Client: The target is a DUF4325 domain-containing protein from Bacteroidales, possibly just one domain of it: MQTLLLADLIGTELQSRTEAKRILTYISSSTYEKDIVIDFQGVMFISRSFADEFCEITEQHKLTHTIDVINKNEYVETVLDIVLRNRYQPKNVPDTGETKTFRDMDSLSEFLLTI

The starting binder is a nanobody, numbered sequentially along its chain: QVQLQESGGGLVQPGGSLRLSCAASGSFLEIFNAGWYRQDPGKGRELVALILINGVTNYAGSVKGRFTISRDNAKNTVYLEMSSLKPEDTAVYYCNAEATFGRDDDEFFWGQGTQVTVSS

The two are predicted to dock like this:
Amino acid sequence: MQTLLLADLIGTELQSRTEAKRILTYISSSTYEKDIVIDFQGVMFISRSFADEFCEITEQHKLTHTIDVINKNEYVETVLDIVLRNRYQPKNVPDTGETKTFRDMDSLSEFLLTI
Amino acid sequence: QVQLQESGGGLVQPGGSLRLSCAASGSFLEIFNAGWYRQDPGKGRELVALILINGVTNYAGSVKGRFTISRDNAKNTVYLEMSSLKPEDTAVYYCNAEATFGRDDDEFFWGQGTQVTVSS
């Protein structure tokens, strides 16, 4: 089991895809370690772009590693939930108004802002 | 182009209250999150409060229970209600926003800052 404490490895405010890609280097260097724990203790903020890249990295490695994510605060958890919903929604909306489908963050943001 | 304009800073006695405003330009602005940061002279910026597009908030421990962040979508404005102010809250306060553009990289926008001074 390898624990990646993100606040120590990267920082307490995680703002970019480049920062998220640093997680990939730690996973890749642990080719014989199957159990990875990603620890968000002390992480106060993640951006939309960080969260999207983070989800991409973890999805790409779920077949080769057991990845557990722990200690998300409510804000971090909510950002990840919004980003994940966008990634798993159907790309097409077959009819208006019944099912909300979000292909990317622009679509999700427009819906949530209710302009 | 997105622009942020802070207002509402000033001089206040300990225990007093202030409301900061951060007005975003353009009715086309799509903000994923917004926040308030503060900076003492000679130090880095410190996160104070955050608000997501769905209204979820987060606060630094030092201000929790005293400060409230909110947003008014009709006015494209983010607020920081500050109460029970202490001398250690003295700082320049900056608002910040992340856009929701569907590009690979998000853009962060910063205001010019507004001074808050808490002094006897």

Consultant: All the structures and binding effects I describe are computed predictions, and none is a measurement.

Client: In the binder's CDR3, Thr100 only grazes the target's Arg48. Would you rate T100I as positive, negative or null for predicted affinity?

Consultant: Positive, most likely. Ile100 rests against the target's Arg48 and Ile115, and its larger hydrocarbon surface probably suits them better than threonine's hydroxyl. The pose shifts too: the binder's Leu29, Glu30 and Tyr37 gain contacts, while its Asp106 loses a hydrogen bond to the backbone of target Ser49. T100I enters the parent sequence, the best design so far, on which each change is built.

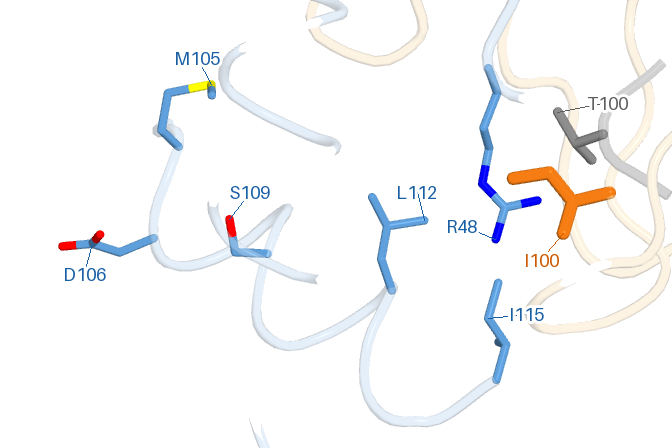
T100I, with the old side chain in gray, the new one in orange, and target residues including Arg48 and Ile115 in blue. Only one of the repeated predictions is pictured each time, with dashes for its possible hydrogen bonds; the text goes by what most predictions agree on, which may be fewer bonds.

Client: Leu52 in CDR2 lies against the target's Tyr75, Thr78 and Val79. Is L52E predicted to be better, worse or a tie?

Consultant: Far worse, with no reliable bound arrangement. Burying a charge against this largely nonpolar helix surface is probably costly. Leu52 stays.

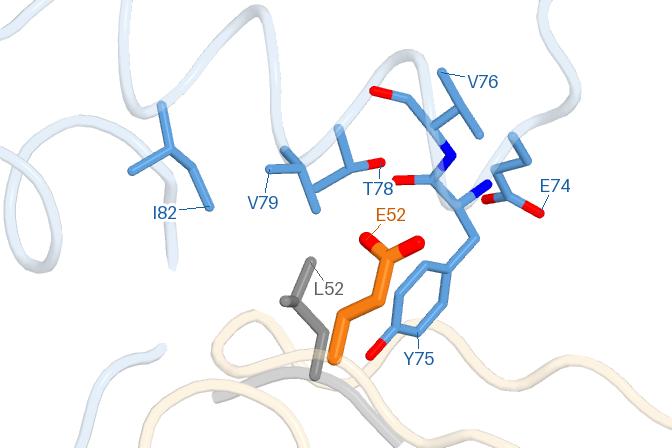
L52E near the target's Tyr75, Thr78 and Val79.

Client: Leu29 in CDR1 touches the target's Ile115. Is L29S expected to weaken the interaction?

Consultant: No, the predicted interaction is essentially unaffected. Ser29 has no lasting partner, and the binder's Ile53 and Arg103 also lose contacts, but its Asp105 gains a salt bridge with target Arg17. The leucine contact seems dispensable, though the parent sequence keeps it.

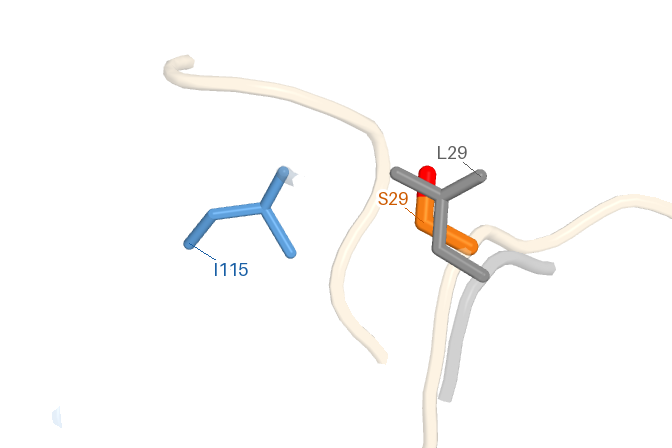
L29S near the target's Ile115.

Client: The binder's Asp106, in CDR3, forms a salt bridge with target Arg48. What consequence does D106S have for predicted binding?

Consultant: Essentially none. Ser106 hydrogen-bonds to target Ser49, and the binder's Arg103 bonds to the backbone of target Gln89. These may offset the lost salt bridge. The change is not kept.

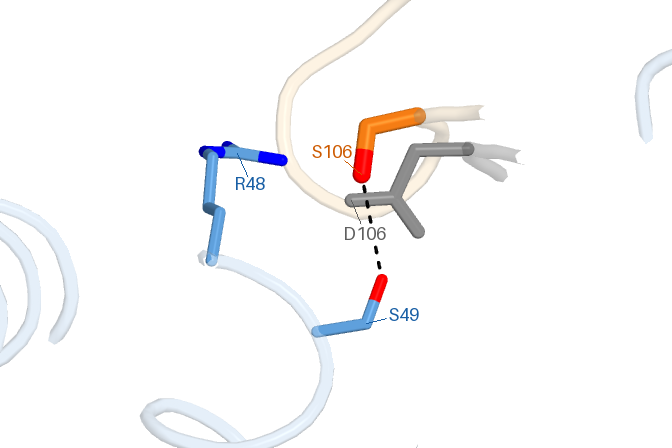
D106S beside the target's Arg48 and Ser49.

Client: Glu98 in CDR3 sits against the target's Ser47 and Arg48 and hydrogen-bonds to the Arg48 backbone. How do you rate E98L for predicted affinity?

Consultant: Strongly negative, most likely, and no dependable pose emerges. Leucine may be a poor fit for this polar spot, although that does not establish that the hydrogen bond is essential. Glu98 remains.

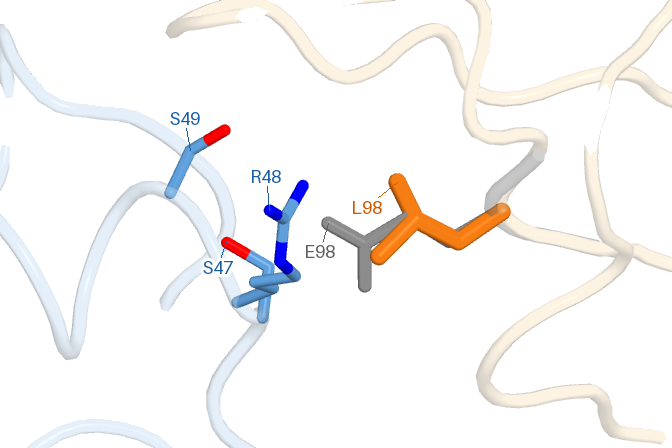
E98L near the target's Ser47, Arg48 and Ser49.

Client: Leu50 in CDR2 contacts the target's Phe45 and Tyr75. Which tag does the prediction give L50Q: better, worse or tie?

Consultant: Worse, by a wide margin, and the binder cannot be placed with confidence. A polar amide probably sits badly against those aromatic rings, where it would give up water with little in return. Leu50 is retained.

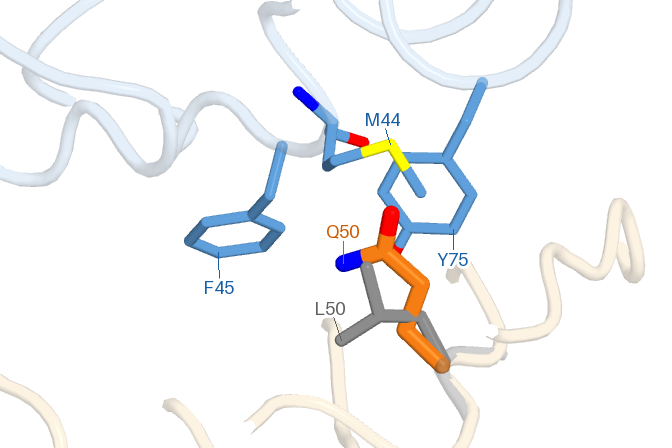
L50Q near the target's Met44, Phe45 and Tyr75.

Client: Its neighbor Ile51 just brushes target Tyr75. Does I51Y weaken the modelled interaction?

Consultant: Yes, it is predicted to weaken it greatly, leaving no trustworthy pose. So slight a contact hardly explains that. This position usually faces a nanobody's core, so a bulky ring might distort CDR2. The change is dropped.

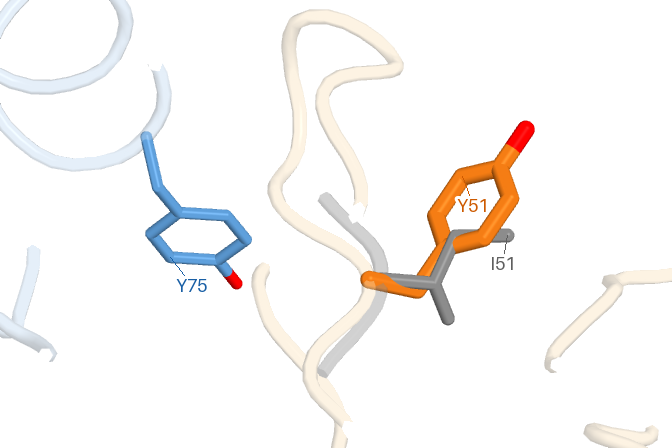
I51Y near the target's Tyr75.

Client: Asn33 in CDR1 leans on the target's Phe45. What does N33Q do to predicted binding?

Consultant: Binding is predicted to become stronger. Gln33 keeps the Phe45 contact and adds hydrogen bonds to the target's Ile46 backbone and to Tyr75. One extra methylene apparently brings the amide within reach of both, outweighing contacts lost by the binder's Leu29, Glu30 and Ile53. The parent sequence now carries T100I/N33Q.

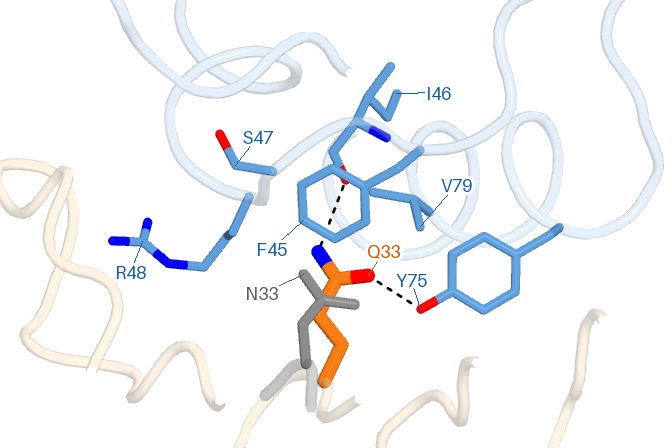
N33Q among the target's Phe45, Ile46 and Tyr75.

Client: In this parent sequence, the binder's Asp106 hydrogen-bonds to target Ser49. Is D106W positive, negative or null for computed affinity?

Consultant: Null, most likely. The pose shifts, and Trp106 lies along target Arg48 while its backbone bonds to Ser49. The binder's Asp105 also comes near the like-charged target Asp52, which may cancel any gain. Position 106 looks tolerant, and I leave it as aspartate.

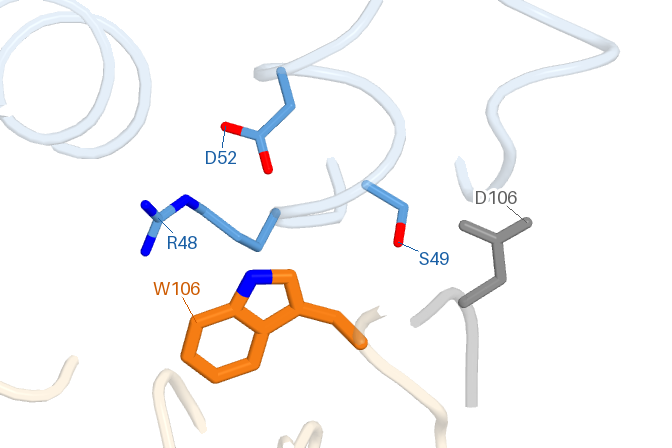
D106W beside the target's Arg48, Ser49 and Asp52.

Client: Back to the binder's Leu50, against target Phe45 and Tyr75. Would the prediction tag L50A as better, worse or a tie?

Consultant: A tie. Ala50 still touches both rings. Nearby, the binder's Leu47 and Val56 gain contacts, and its Tyr37 switches its hydrogen bond from target Glu13 to Gln15. Taken with the glutamine result, this suggests that being nonpolar matters more here than size. The parent sequence is unchanged.

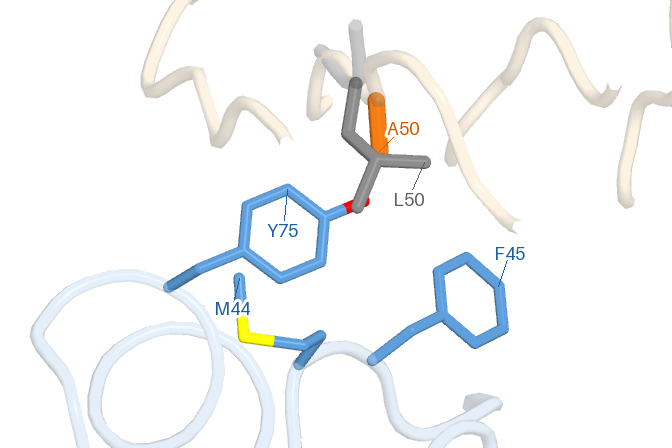
L50A beside the target's Met44, Phe45 and Tyr75.

Client: Arg103 in CDR3 makes only glancing contact with the target's Arg17 and Arg48. Should I expect R103E to weaken the interaction?

Consultant: No, the computed interaction is about the same. Glu103 bonds to target Arg48 through its own backbone, which needs no particular side chain, and the binder's Asp106 loses its bond to Ser49. Reversing the charge seems to matter little, and Arg103 stays.

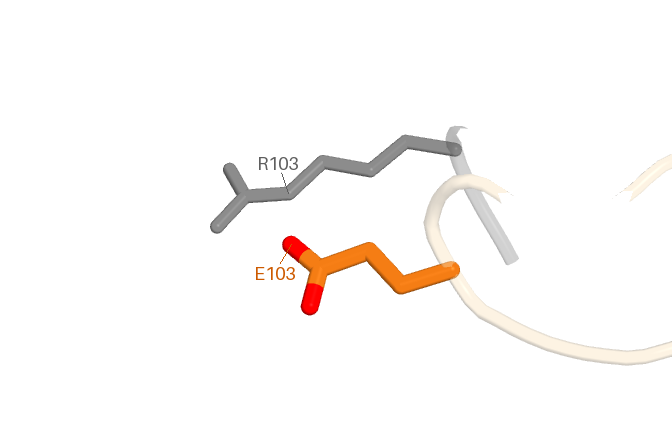
R103E, with no target residue close enough to be drawn.

Client: The binder's Gln33 touches target Phe45 and bonds to Tyr75 and the Ile46 backbone. What consequence is predicted for Q33T?

Consultant: Predicted binding becomes weaker. Thr33 preserves the Phe45 contact and the Tyr75 bond, but it is probably too short to reach the Ile46 backbone. A new contact between binder Leu47 and target Met44 does not make up the difference, so Gln33 remains.

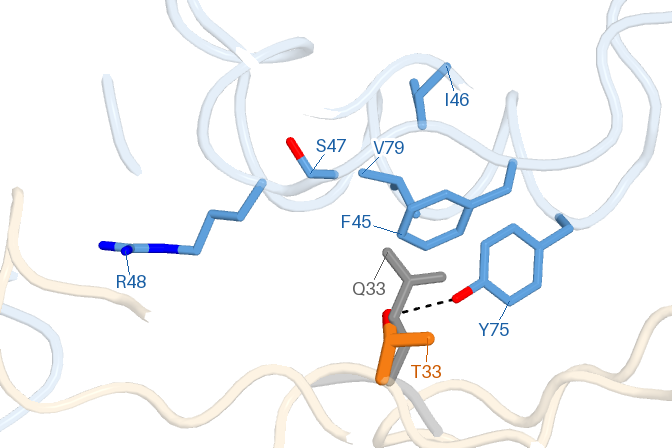
Q33T among the target's Phe45, Ile46 and Tyr75.

Client: Take the binder's Leu52 again, on target Tyr75, Thr78 and Val79. What is your rating of L52M for predicted affinity?

Consultant: Strongly negative, most likely. Met52 keeps those contacts and also reaches target Ile82, while the binder's Tyr37 loses its bond to Glu13. The contacts do not readily explain so large a drop. Since glutamate also fares badly, the site may need leucine's branched shape as well as its nonpolar character. Leu52 is kept.

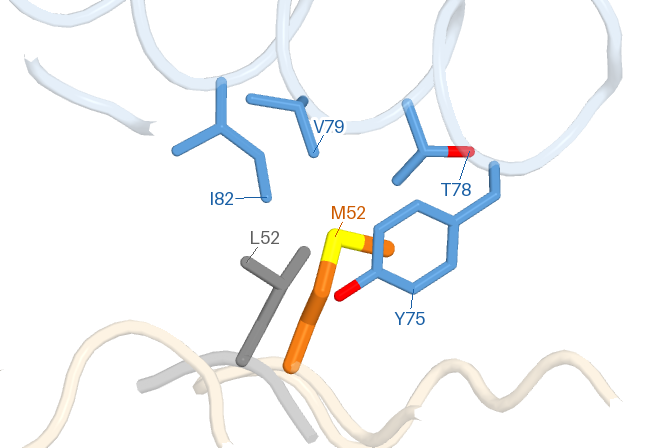
L52M against the target's Tyr75, Thr78, Val79 and Ile82.

Client: The binder's Glu98 still touches target Ser47 and Arg48 and bonds to the Arg48 backbone. Is E98W computed to be better, worse or a tie?

Consultant: A tie. Trp98 lies against the target's Gln15, Phe45 and Ser47, apparently displacing the binder's Phe108 from the last two. The binder's Gln33 takes over bonding to the Arg48 backbone. That exchange may be why tryptophan is tolerated where leucine is not. With no net gain, Glu98 stays.

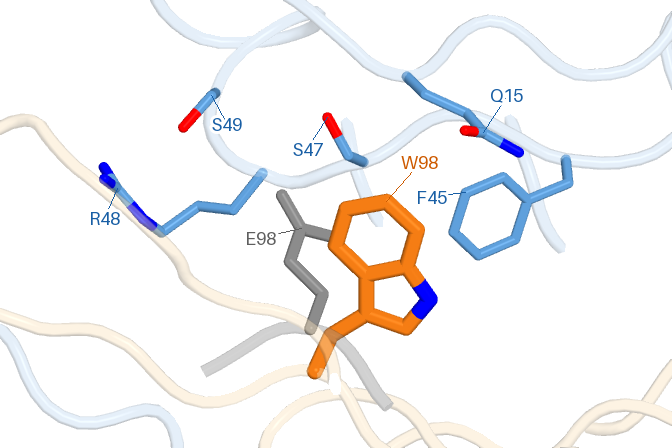
E98W near the target's Gln15, Phe45, Ser47 and Arg48.

Client: Starting from that same glutamate and its contacts, does E98R weaken the predicted interaction?

Consultant: Yes, it is predicted to weaken it severely. The pose shifts, and Arg98 bonds to target Gln15 and touches Ser47, which the binder's Phe108 no longer contacts. The Arg48 backbone bond is gone, and a positive charge near that target arginine is probably unwelcome. The change is discarded.

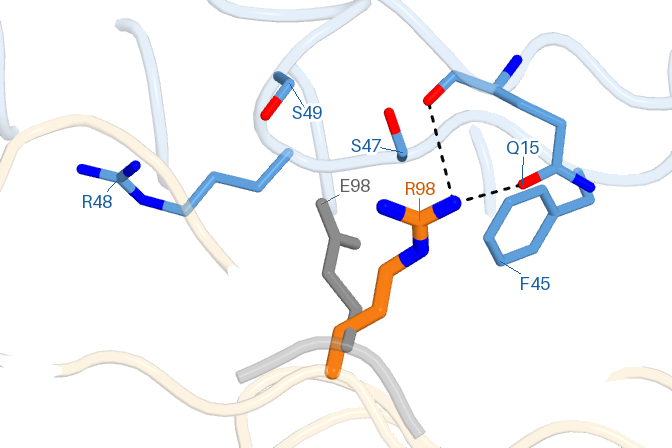
E98R near the target's Gln15, Ser47 and Arg48.

Client: Return to the binder's Gln33, with its contact to target Phe45 and bonds to Ile46 and Tyr75. How does Q33M affect modelled binding?

Consultant: It is predicted to become much weaker. In a shifted pose, Met33 touches Phe45 and Tyr75 but makes neither hydrogen bond. Methionine has similar reach without the amide, so this position appears to need both length and polarity. Gln33 stays in the parent sequence.

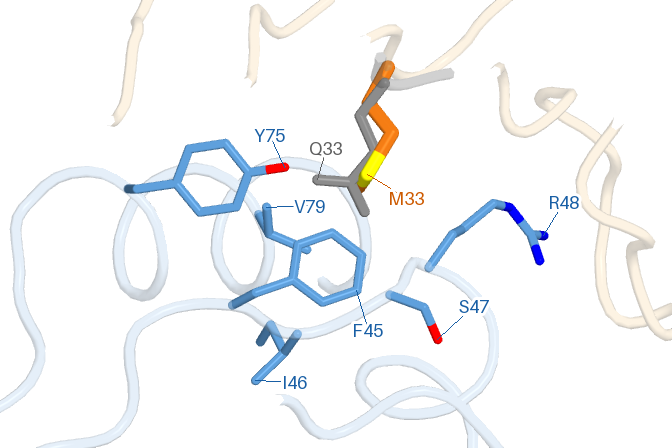
Q33M among the target's Phe45, Ile46 and Tyr75.

Client: Glu30 in CDR1 scarcely meets the target's Met105. Do you rate E30R positive, negative or null for expected affinity?

Consultant: Null, most likely. Arg30 settles against target Leu112, presumably through its hydrocarbon stem. This looks like a peripheral position that accepts either charge, and the change is not adopted.

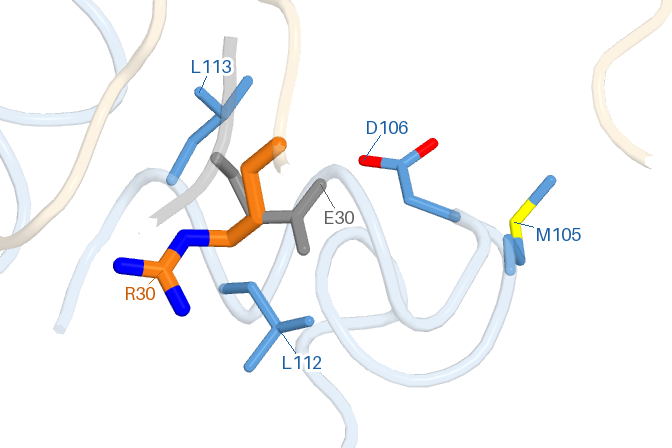
E30R near the target's Met105 and Leu112.

Client: The binder's Ile51 still only skims target Tyr75. Which predicted tag fits I51L: better, worse or tie?

Consultant: Tie. Leu51 is just as marginal a contact, and the binder's Leu52 extends to target Ile82. An aliphatic residue of the same size probably preserves the loop in a way tyrosine cannot. Ile51 remains.

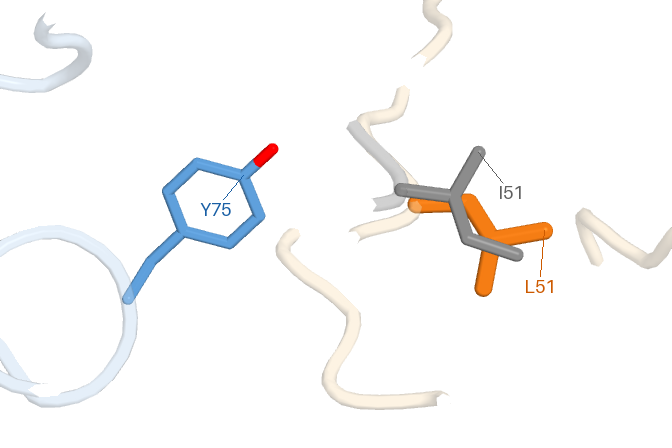
I51L near the target's Tyr75.

Client: Phe101 in CDR3 has no persistent contact with the target. Is F101L predicted to weaken the interaction?

Consultant: No, the predicted interaction tightens. Leu101 has no persistent contact either. Elsewhere, binder Leu47 gains a contact with target Met44, and binder Asp106 loses its bond to Ser49. Both shifts also occur in designs that do not improve, so the contacts leave this gain unexplained; an indirect effect on the loop's shape is possible. F101L joins the parent sequence.

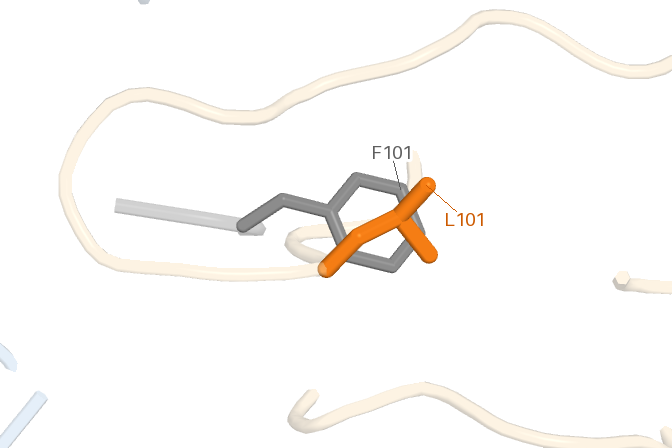
F101L, with no target residue near enough to be drawn.

Client: Which design comes out best overall?

Consultant: The one carrying N33Q/T100I/F101L. It is predicted to bind far better than the starting nanobody, with a confidently modelled interface.

Its sequence is: QVQLQESGGGLVQPGGSLRLSCAASGSFLEIFQAGWYRQDPGKGRELVALILINGVTNYAGSVKGRFTISRDNAKNTVYLEMSSLKPEDTAVYYCNAEAILGRDDDEFFWGQGTQVTVSS

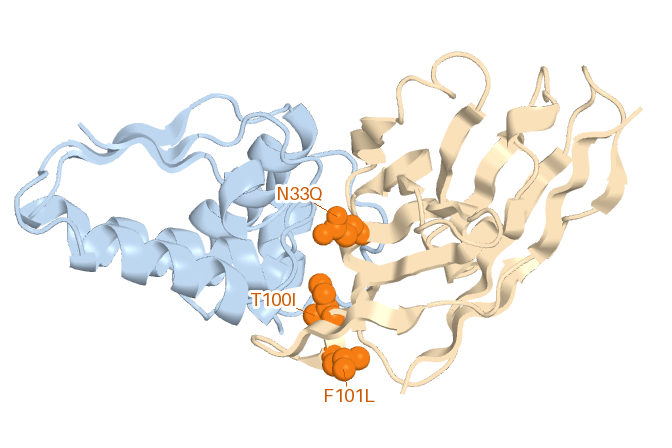
The whole final complex, with the target in pale blue, the binder in pale orange, and the side chains that differ from the start as orange spheres.

Client: So what does this target want from a binder?

Consultant: The predictions favor nonpolar cover for the target's Phe45 and its helix face at Tyr75, Thr78, Val79 and Ile82, together with hydrogen bonds to the backbone at Ile46 and Arg48. On the binder, that means leucine at 52, a nonpolar residue at 50, where alanine suffices, and glutamine at 33 to reach both Ile46 and Tyr75. Glutamate at 98 suits the Arg48 backbone, although tryptophan offers an equally rated alternative. The binder's Phe32 and Phe108 add aromatic contacts, but neither is varied here.

In CDR3, the predictions also favor isoleucine at 100, against target Arg48 and Ile115, and leucine over phenylalanine at 101. Position 51 accepts isoleucine or leucine, while binder positions 29, 30, 103 and 106 tolerate the changes tried without benefiting.

They argue against glutamine at 50, tyrosine at 51, glutamate or methionine at 52, leucine or arginine at 98, and a short or nonpolar side chain at 33. Above all, they favor a side chain whose shape and polarity match its site over one that simply touches more of the target.